The surface covered by the binder is a patch of strands and loops, with a little helix, on a bacterial DUF2750 domain-containing protein. It is rich in aspartate and glutamate, with a few aromatic and aliphatic side chains among them.

Target sequence: MIQIEIYEHFAAWLDNLLENNEMPKNTAAFNFNLYDENAEGLVYAMQLIASDRFDPDDESGEWACYNAWSSEEDLFMLDFSDEEDQSFEYIQKVFTEFVNEYLENGKYKDILLDSQGIGIGHVDGDIDLIYKAEKE

The binder is a nanobody (VHH) that starts as: QVQLVESGGGLVQPGGSLRLSCAASGRRFGAFGMNWVRQPPGKGLEWVSGIKGNGGSTTYADSVEGRFTIIRDNDKKMVYLQMTSLKTEDTAVYYCARTRGPSGEFYYEGQGTQVTVSS

Modelled complex:
Amino acid sequence: MIQIEIYEHFAAWLDNLLENNEMPKNTAAFNFNLYDENAEGLVYAMQLIASDRFDPDDESGEWACYNAWSSEEDLFMLDFSDEEDQSFEYIQKVFTEFVNEYLENGKYKDILLDSQGIGIGHVDGDIDLIYKAEKE
Amino acid sequence: QVQLVESGGGLVQPGGSLRLSCAASGRRFGAFGMNWVRQPPGKGLEWVSGIKGNGGSTTYADSVEGRFTIIRDNDKKMVYLQMTSLKTEDTAVYYCARTRGPSGEFYYEGQGTQVTVSS
Repeated sequence: MIQIEIYEHFAAWLDNLLENNEMPKNTAAFNFNLYDENAEGLVYAMQLIASDRFDPDDESGEWACYNAWSSEEDLFMLDFSDEEDQSFEYIQKVFTEFVNEYLENGKYKDILLDSQGIGIGHVDGDIDLIYKAEKE
Repeated sequence: QVQLVESGGGLVQPGGSLRLSCAASGRRFGAFGMNWVRQPPGKGLEWVSGIKGNGGSTTYADSVEGRFTIIRDNDKKMVYLQMTSLKTEDTAVYYCARTRGPSGEFYYEGQGTQVTVSS
């Protein structure tokens, strides 16, 4: 279940990134990198990258290592320390739901949707595809 | 999980050369910066060199610049430290290290490889 106040902070973060940064013309796809921010806690961070390539059949996600652009250290963070479910599966699901909501109703969703695809995943793990453009 | 395994250390005379290797496991190796750090006898950890994920930007501590070269091979998930003109001050255990994300604190370190430079 999406929490509205937290989603509004997520959407504001992503609005700011997309409003203040022009994506390179060679952008093929986007990926949301997730990583744990500290060794003991359950603070997770999300980074946006634009890649100059896309391979939907490569679940290992090497296509997302070829940054045309990156949000670098401008990150969206959530603290899961007080959550009942603290599994990474749940954590990734929460971030994925925020991205899905943004792709439905976000102010700059068309910037992301004009790509060949959008992925999400932990930087040490596989990438899940959130969006894949249909061929016409 | 990411695992880092260093190798290539040994005993070498001053002025000699060595090449250290770091084998990494895990996904999206090219998304991370990689670093070499060292711990001289009786001292704390000292940063030696770093390389960005795309391999295009390298940095070096003043004490090793011009003598050491950091190299990465993302296809093989390897990082190397080519050391030349070695000095006794370079004696240390060398560790390969990765940050938690695009920058910040070191997150993963290997068990290290010993380099000893003595005449």

Numbering runs sequentially along each chain and follows no antibody scheme. Residues belong to the binder unless identified as the target's. All structures and effects here are computed predictions, and none has been confirmed by experiment. The starting nanobody, which has no reliable placement on the target, serves as the first lead.

## Design 1: E105G

E105G, in CDR3, is predicted to improve binding. The nanobody now takes up a defined position, although G105 makes no lasting contact with the target. Removing a negative charge near an acidic surface, or freeing the loop's backbone, may help, but the contacts do not settle the cause. This design becomes the current lead.

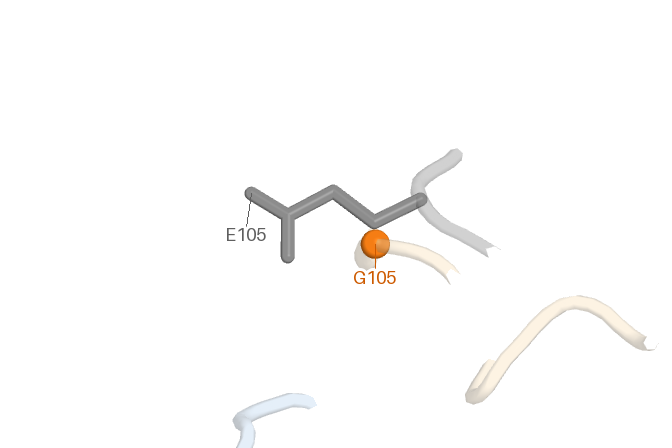
E105G, with no target residue near enough to draw; close-ups show the old side chain in gray, the new one in orange and target residues in blue. Each close-up shows one of several predicted models, with close polar atoms joined by dashes; the text counts only contacts that most of the models share.

## Design 2: R100Q+P102V

R100Q+P102V is predicted to impair binding severely. In the current lead, R100 lies against target D36, N38 and A39, forming a salt bridge to the aspartate and a hydrogen bond to the asparagine's backbone. P102 rests on target Y35, E73 and L75. With both CDR3 residues replaced, the nanobody cannot be placed reliably, and the loss cannot be assigned to either mutation.

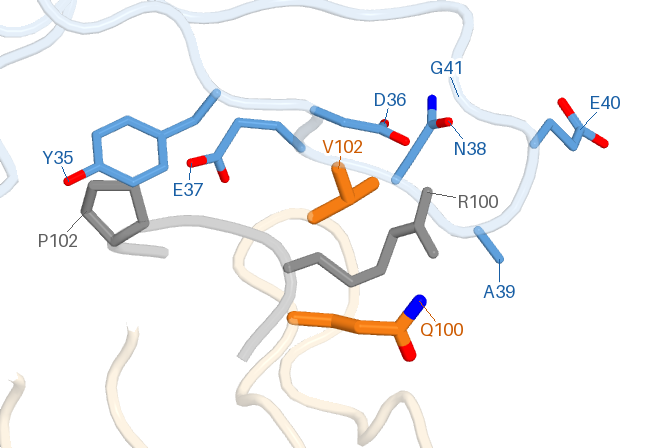
R100Q+P102V laid onto the earlier design's pose, beside target residues Y35 through G41.

## Design 3: F32H+G101S

A large improvement in binding is predicted for F32H+G101S. In CDR1, H32 keeps the phenylalanine's packing against target V123 and adds a hydrogen bond to target D124. G101 only grazes the target, whereas S101 sits against target Y35 and E37 and hydrogen-bonds to the latter, although the G104 backbone loses its bond to that glutamate.

Both new side chains offer donors to carboxylates, which plausibly explains the gain, but their separate shares are unknown. Both join E105G in the current lead.

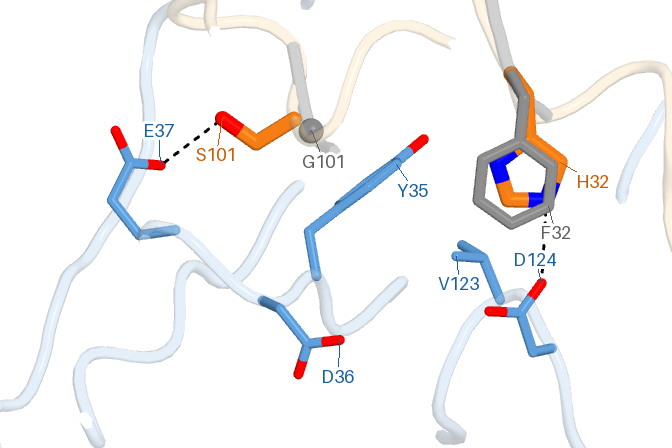
F32H+G101S with target Y35, D36, E37, V123 and D124.

## Design 4: S103H

S103H leaves predicted binding about the same. The histidine preserves the serine's hydrogen bond to target E37, lies against target E37, E73, L75 and M77, and bonds to the backbone of target E73. Meanwhile S101 loses its packing on target Y35, which may offset the additions. The current lead keeps S103.

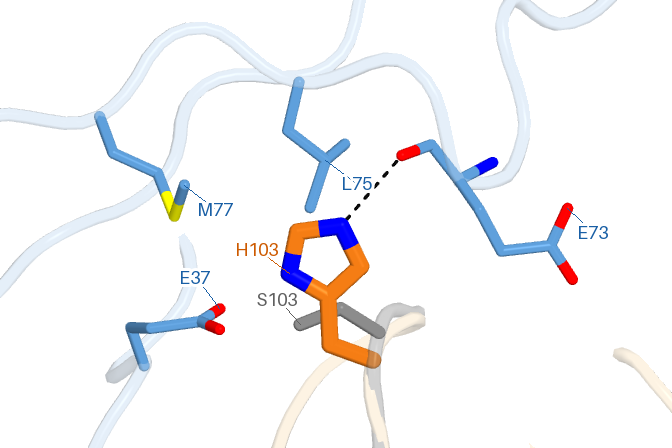
S103H with target E37, E73, L75 and M77.

## Design 5: P102Y

P102Y is predicted to impair binding sharply. Proline fits against target Y35, E73 and L75, while the tyrosine variant has no dependable docked position. The larger ring may not fit there, or the loop may need proline's restricted backbone.

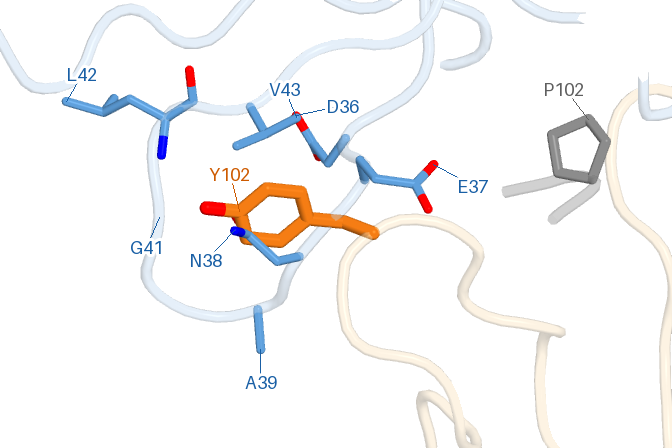
P102Y laid onto the earlier design's pose, with target D36, E37, N38, A39, G41, L42 and V43.

## Design 6: S103D

With S103D, predicted binding is essentially unchanged. The hydrogen bond to target E37 gives way to two neighboring negative charges, and the aspartate gains packing against target E73. Position 103 appears tolerant even of a pairing that looks unfavorable. The mutation is not carried forward.

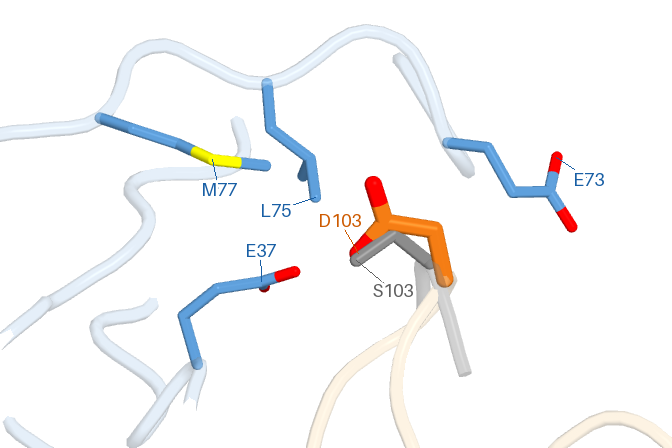
S103D with target E37, E73, L75 and M77.

## Design 7: G56K

G56K, in CDR2, makes no appreciable difference to predicted binding. The glycine has no persistent target contact, and the lysine only brushes target N67. A positive charge at the rim, with no acidic partner, seems to add little. The current lead stands.

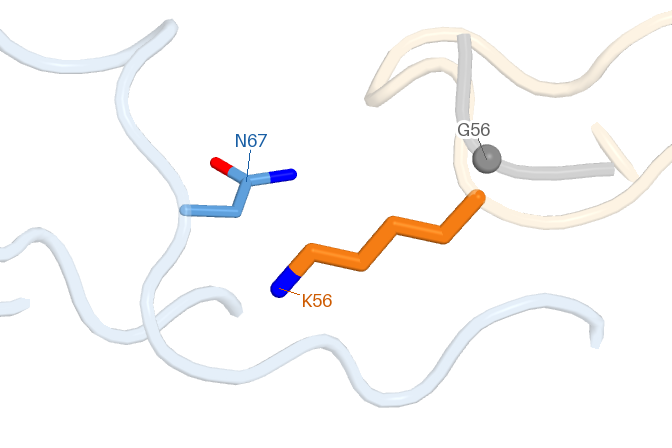
G56K with target N67.

## Design 8: P102V

On its own, P102V is predicted to impair binding greatly. Valine still covers target Y35, E73 and L75, and its backbone gains a hydrogen bond to target E37. Its neighbors lose contacts, however: R100 comes off target D36, and S101 gives up both its packing on target Y35 and its bond to target E37. This suggests that proline shapes the loop for the residues around it.

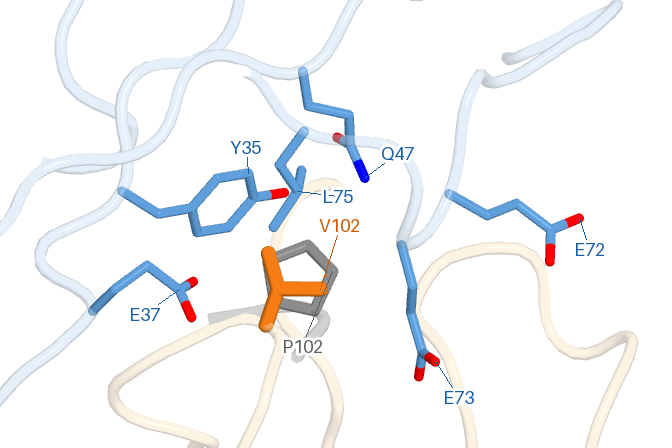
P102V with target Y35, E37, Q47, E72, E73 and L75.

## Design 9: H32Y+S101G

Predicted binding is strongly impaired by H32Y+S101G. Y32 retains the histidine's contacts with target V123 and D124 and also reaches target Y35. Glycine at 101 gives up the serine's packing and its hydrogen bond to target E37, and K52 loses a salt bridge to target E73. The missing serine is a plausible cause, but the bulkier tyrosine could also contribute.

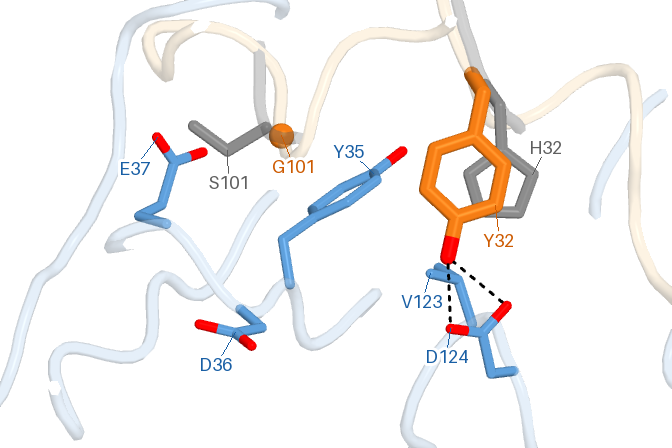
H32Y+S101G with target Y35, D36, E37, V123 and D124.

## Design 10: R100M

R100M is predicted to leave binding much as it is. Methionine lies along target D36, N38 and A39 just as arginine does. A long, flexible side chain therefore seems to matter more here than a positive charge. The current lead retains R100.

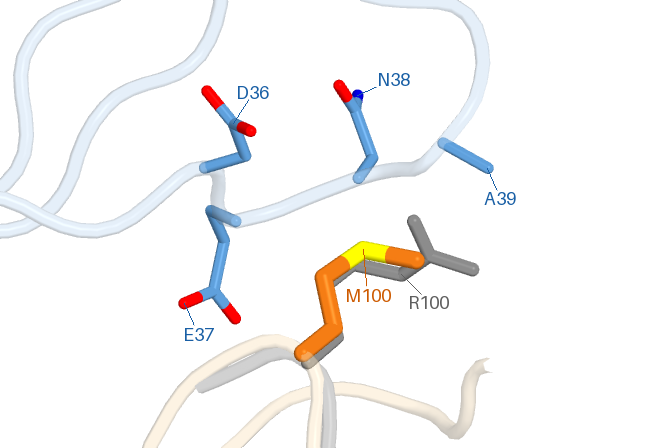
R100M with target D36, E37, N38 and A39.

## Design 11: R28N+R100S

R28N+R100S is predicted to impair binding heavily. In CDR1, R28 stretches across target G61, E62, C65, V123 and I127 and hydrogen-bonds to the backbone of target H122 and G125. Asparagine reaches only target C65 and the backbone of target V123. S100 touches target D36 and bonds to its backbone, but leaves target N38 and A39 uncovered.

Nearby, R27 trades its salt bridge with target D126 for bonds to the backbone of target S60 and G125, H32 gains packing on target Y35, and S101 loses packing on target E37. Shortening two long side chains probably costs too much contact, though neither mutation is tested alone.

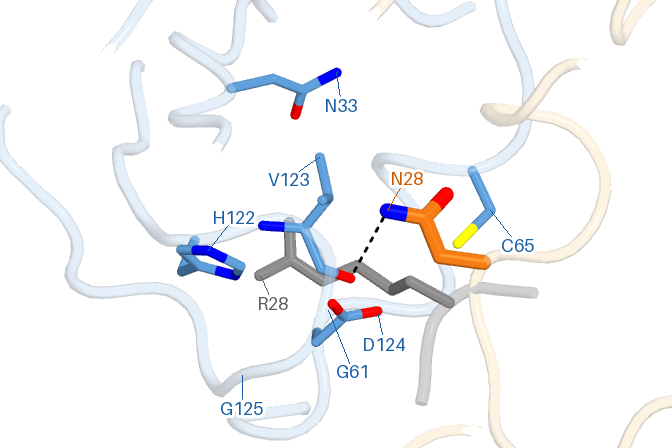
R28N with target N33, G61, C65, H122, V123, D124 and G125.

## Design 12: R27E+R28K

A large impairment of binding is predicted for R27E+R28K. R27 forms a salt bridge with target D126, whereas E27 puts a like charge beside it and loses contact with target G125. K28 keeps the arginine's hydrogen bonds but no longer packs against target E62 or I127. Charge repulsion is a likely contributor, although its effect cannot be separated from the thinner packing.

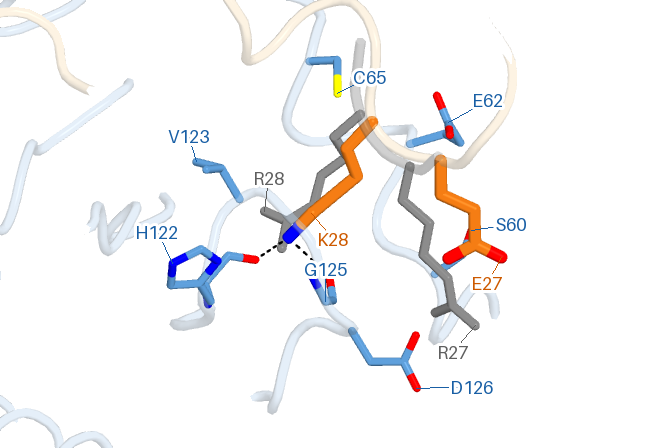
R27E+R28K with target S60, E62, C65, H122, V123, G125 and D126.

## Design 13: R100N+P102I

R100N+P102I is predicted to impair binding by a wide margin. N100 merely skims target D36 and falls short of target N38 and A39. I102 resembles valine, keeping proline's packing partners and adding a backbone bond to target E37 while S101 comes away from target Y35. Both lost reach and an altered loop shape may be involved.

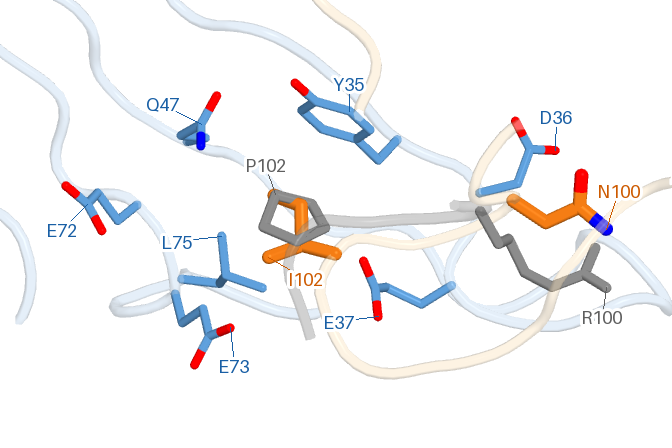
R100N+P102I with target Y35, D36, E37, Q47, E72, E73 and L75.

## Design 14: P102D

P102D drastically impairs predicted binding, leaving no trustworthy placement for the nanobody. Aspartate removes proline's backbone restraint and would bring a carboxylate to a spot lined by target Y35, L75 and the acidic E73. Since tyrosine and valine also fare badly, the loss of proline itself is the simplest shared explanation.

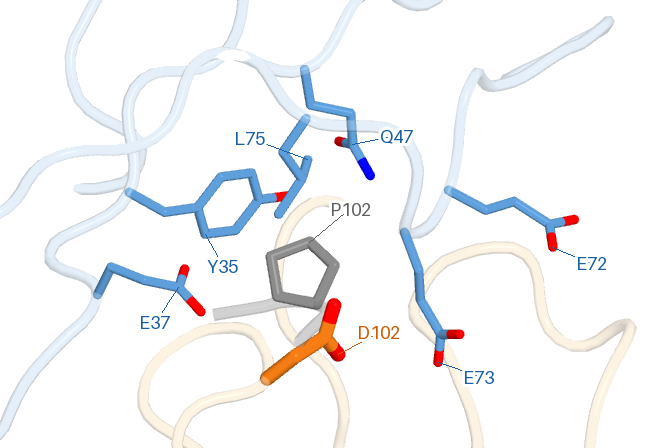
P102D with target Y35, E37, Q47, E72, E73 and L75.

## Design 15: R100H

R100H is predicted to impair binding. Histidine rests on target D36 and bonds to its backbone, but lacks arginine's contacts with target N38 and A39. Methionine keeps those contacts at no evident cost, so reach along this target loop is probably what counts. The current lead is still design 3.

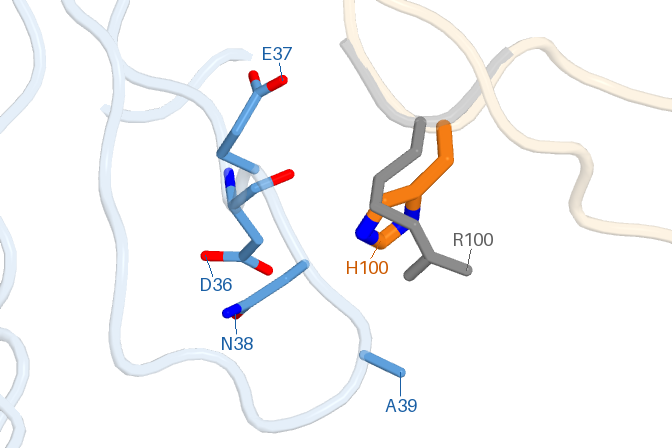
R100H with target D36, E37, N38 and A39.

## Design 16: Y107D

Y107D, toward the end of CDR3, is predicted to improve binding. The tyrosine's hydrogen bond to target D36 disappears, and the aspartate sits near the like charge of target D124. Both changes look unfavorable, so the contacts do not explain the gain. The mutation is carried into the current lead.

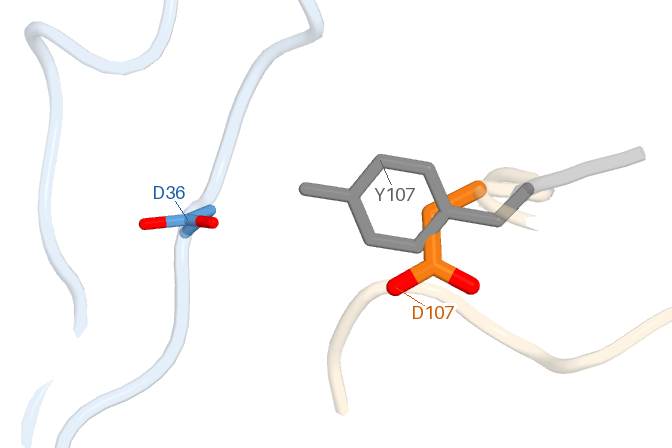
Y107D with target D36.

## The best design

Design 16 is the best overall. It carries F32H+G101S+E105G+Y107D, a set predicted to improve binding greatly over the start, and its interface is modeled with confidence.

Final sequence: QVQLVESGGGLVQPGGSLRLSCAASGRRFGAHGMNWVRQPPGKGLEWVSGIKGNGGSTTYADSVEGRFTIIRDNDKKMVYLQMTSLKTEDTAVYYCARTRSPSGGFDYEGQGTQVTVSS

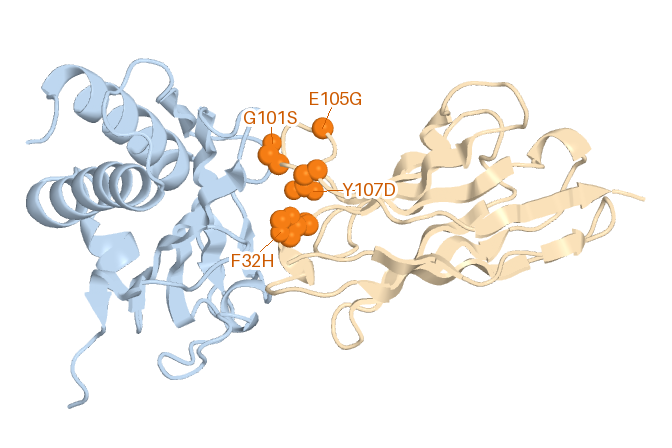
The whole final complex, with the target in pale blue, the binder in pale orange and side chains that differ from the start as orange spheres.

## What this target wants

In CDR1, the predictions favor positive charge and hydrogen-bond donors against the target's H122 to I127 segment. R27 pairs with target D126, R28 combines broad packing with bonds to the target backbone, and H32 covers target V123 while bonding to target D124. Untested positions add to the final interface: K52 forms salt bridges with target E72 and E73, R98 forms one with target D124, and D75 hydrogen-bonds to target Y66.

In CDR3, they favor a long side chain at 100, either arginine or methionine, a small donor such as serine at 101 facing target E37, and proline at 102 against target Y35, E73 and L75. Glycine is preferred to glutamate at 105 and aspartate to tyrosine at 107, for reasons the contacts leave open. Positions 56 and 103 tolerate the substitutions tried.

The predictions argue against replacing P102, shortening the side chain at 100, or giving up the R27 and R28 pair or the H32 and S101 pair. Although the surface is acidic, charge alone is a poor guide, and side-chain reach and loop shape appear to matter at least as much.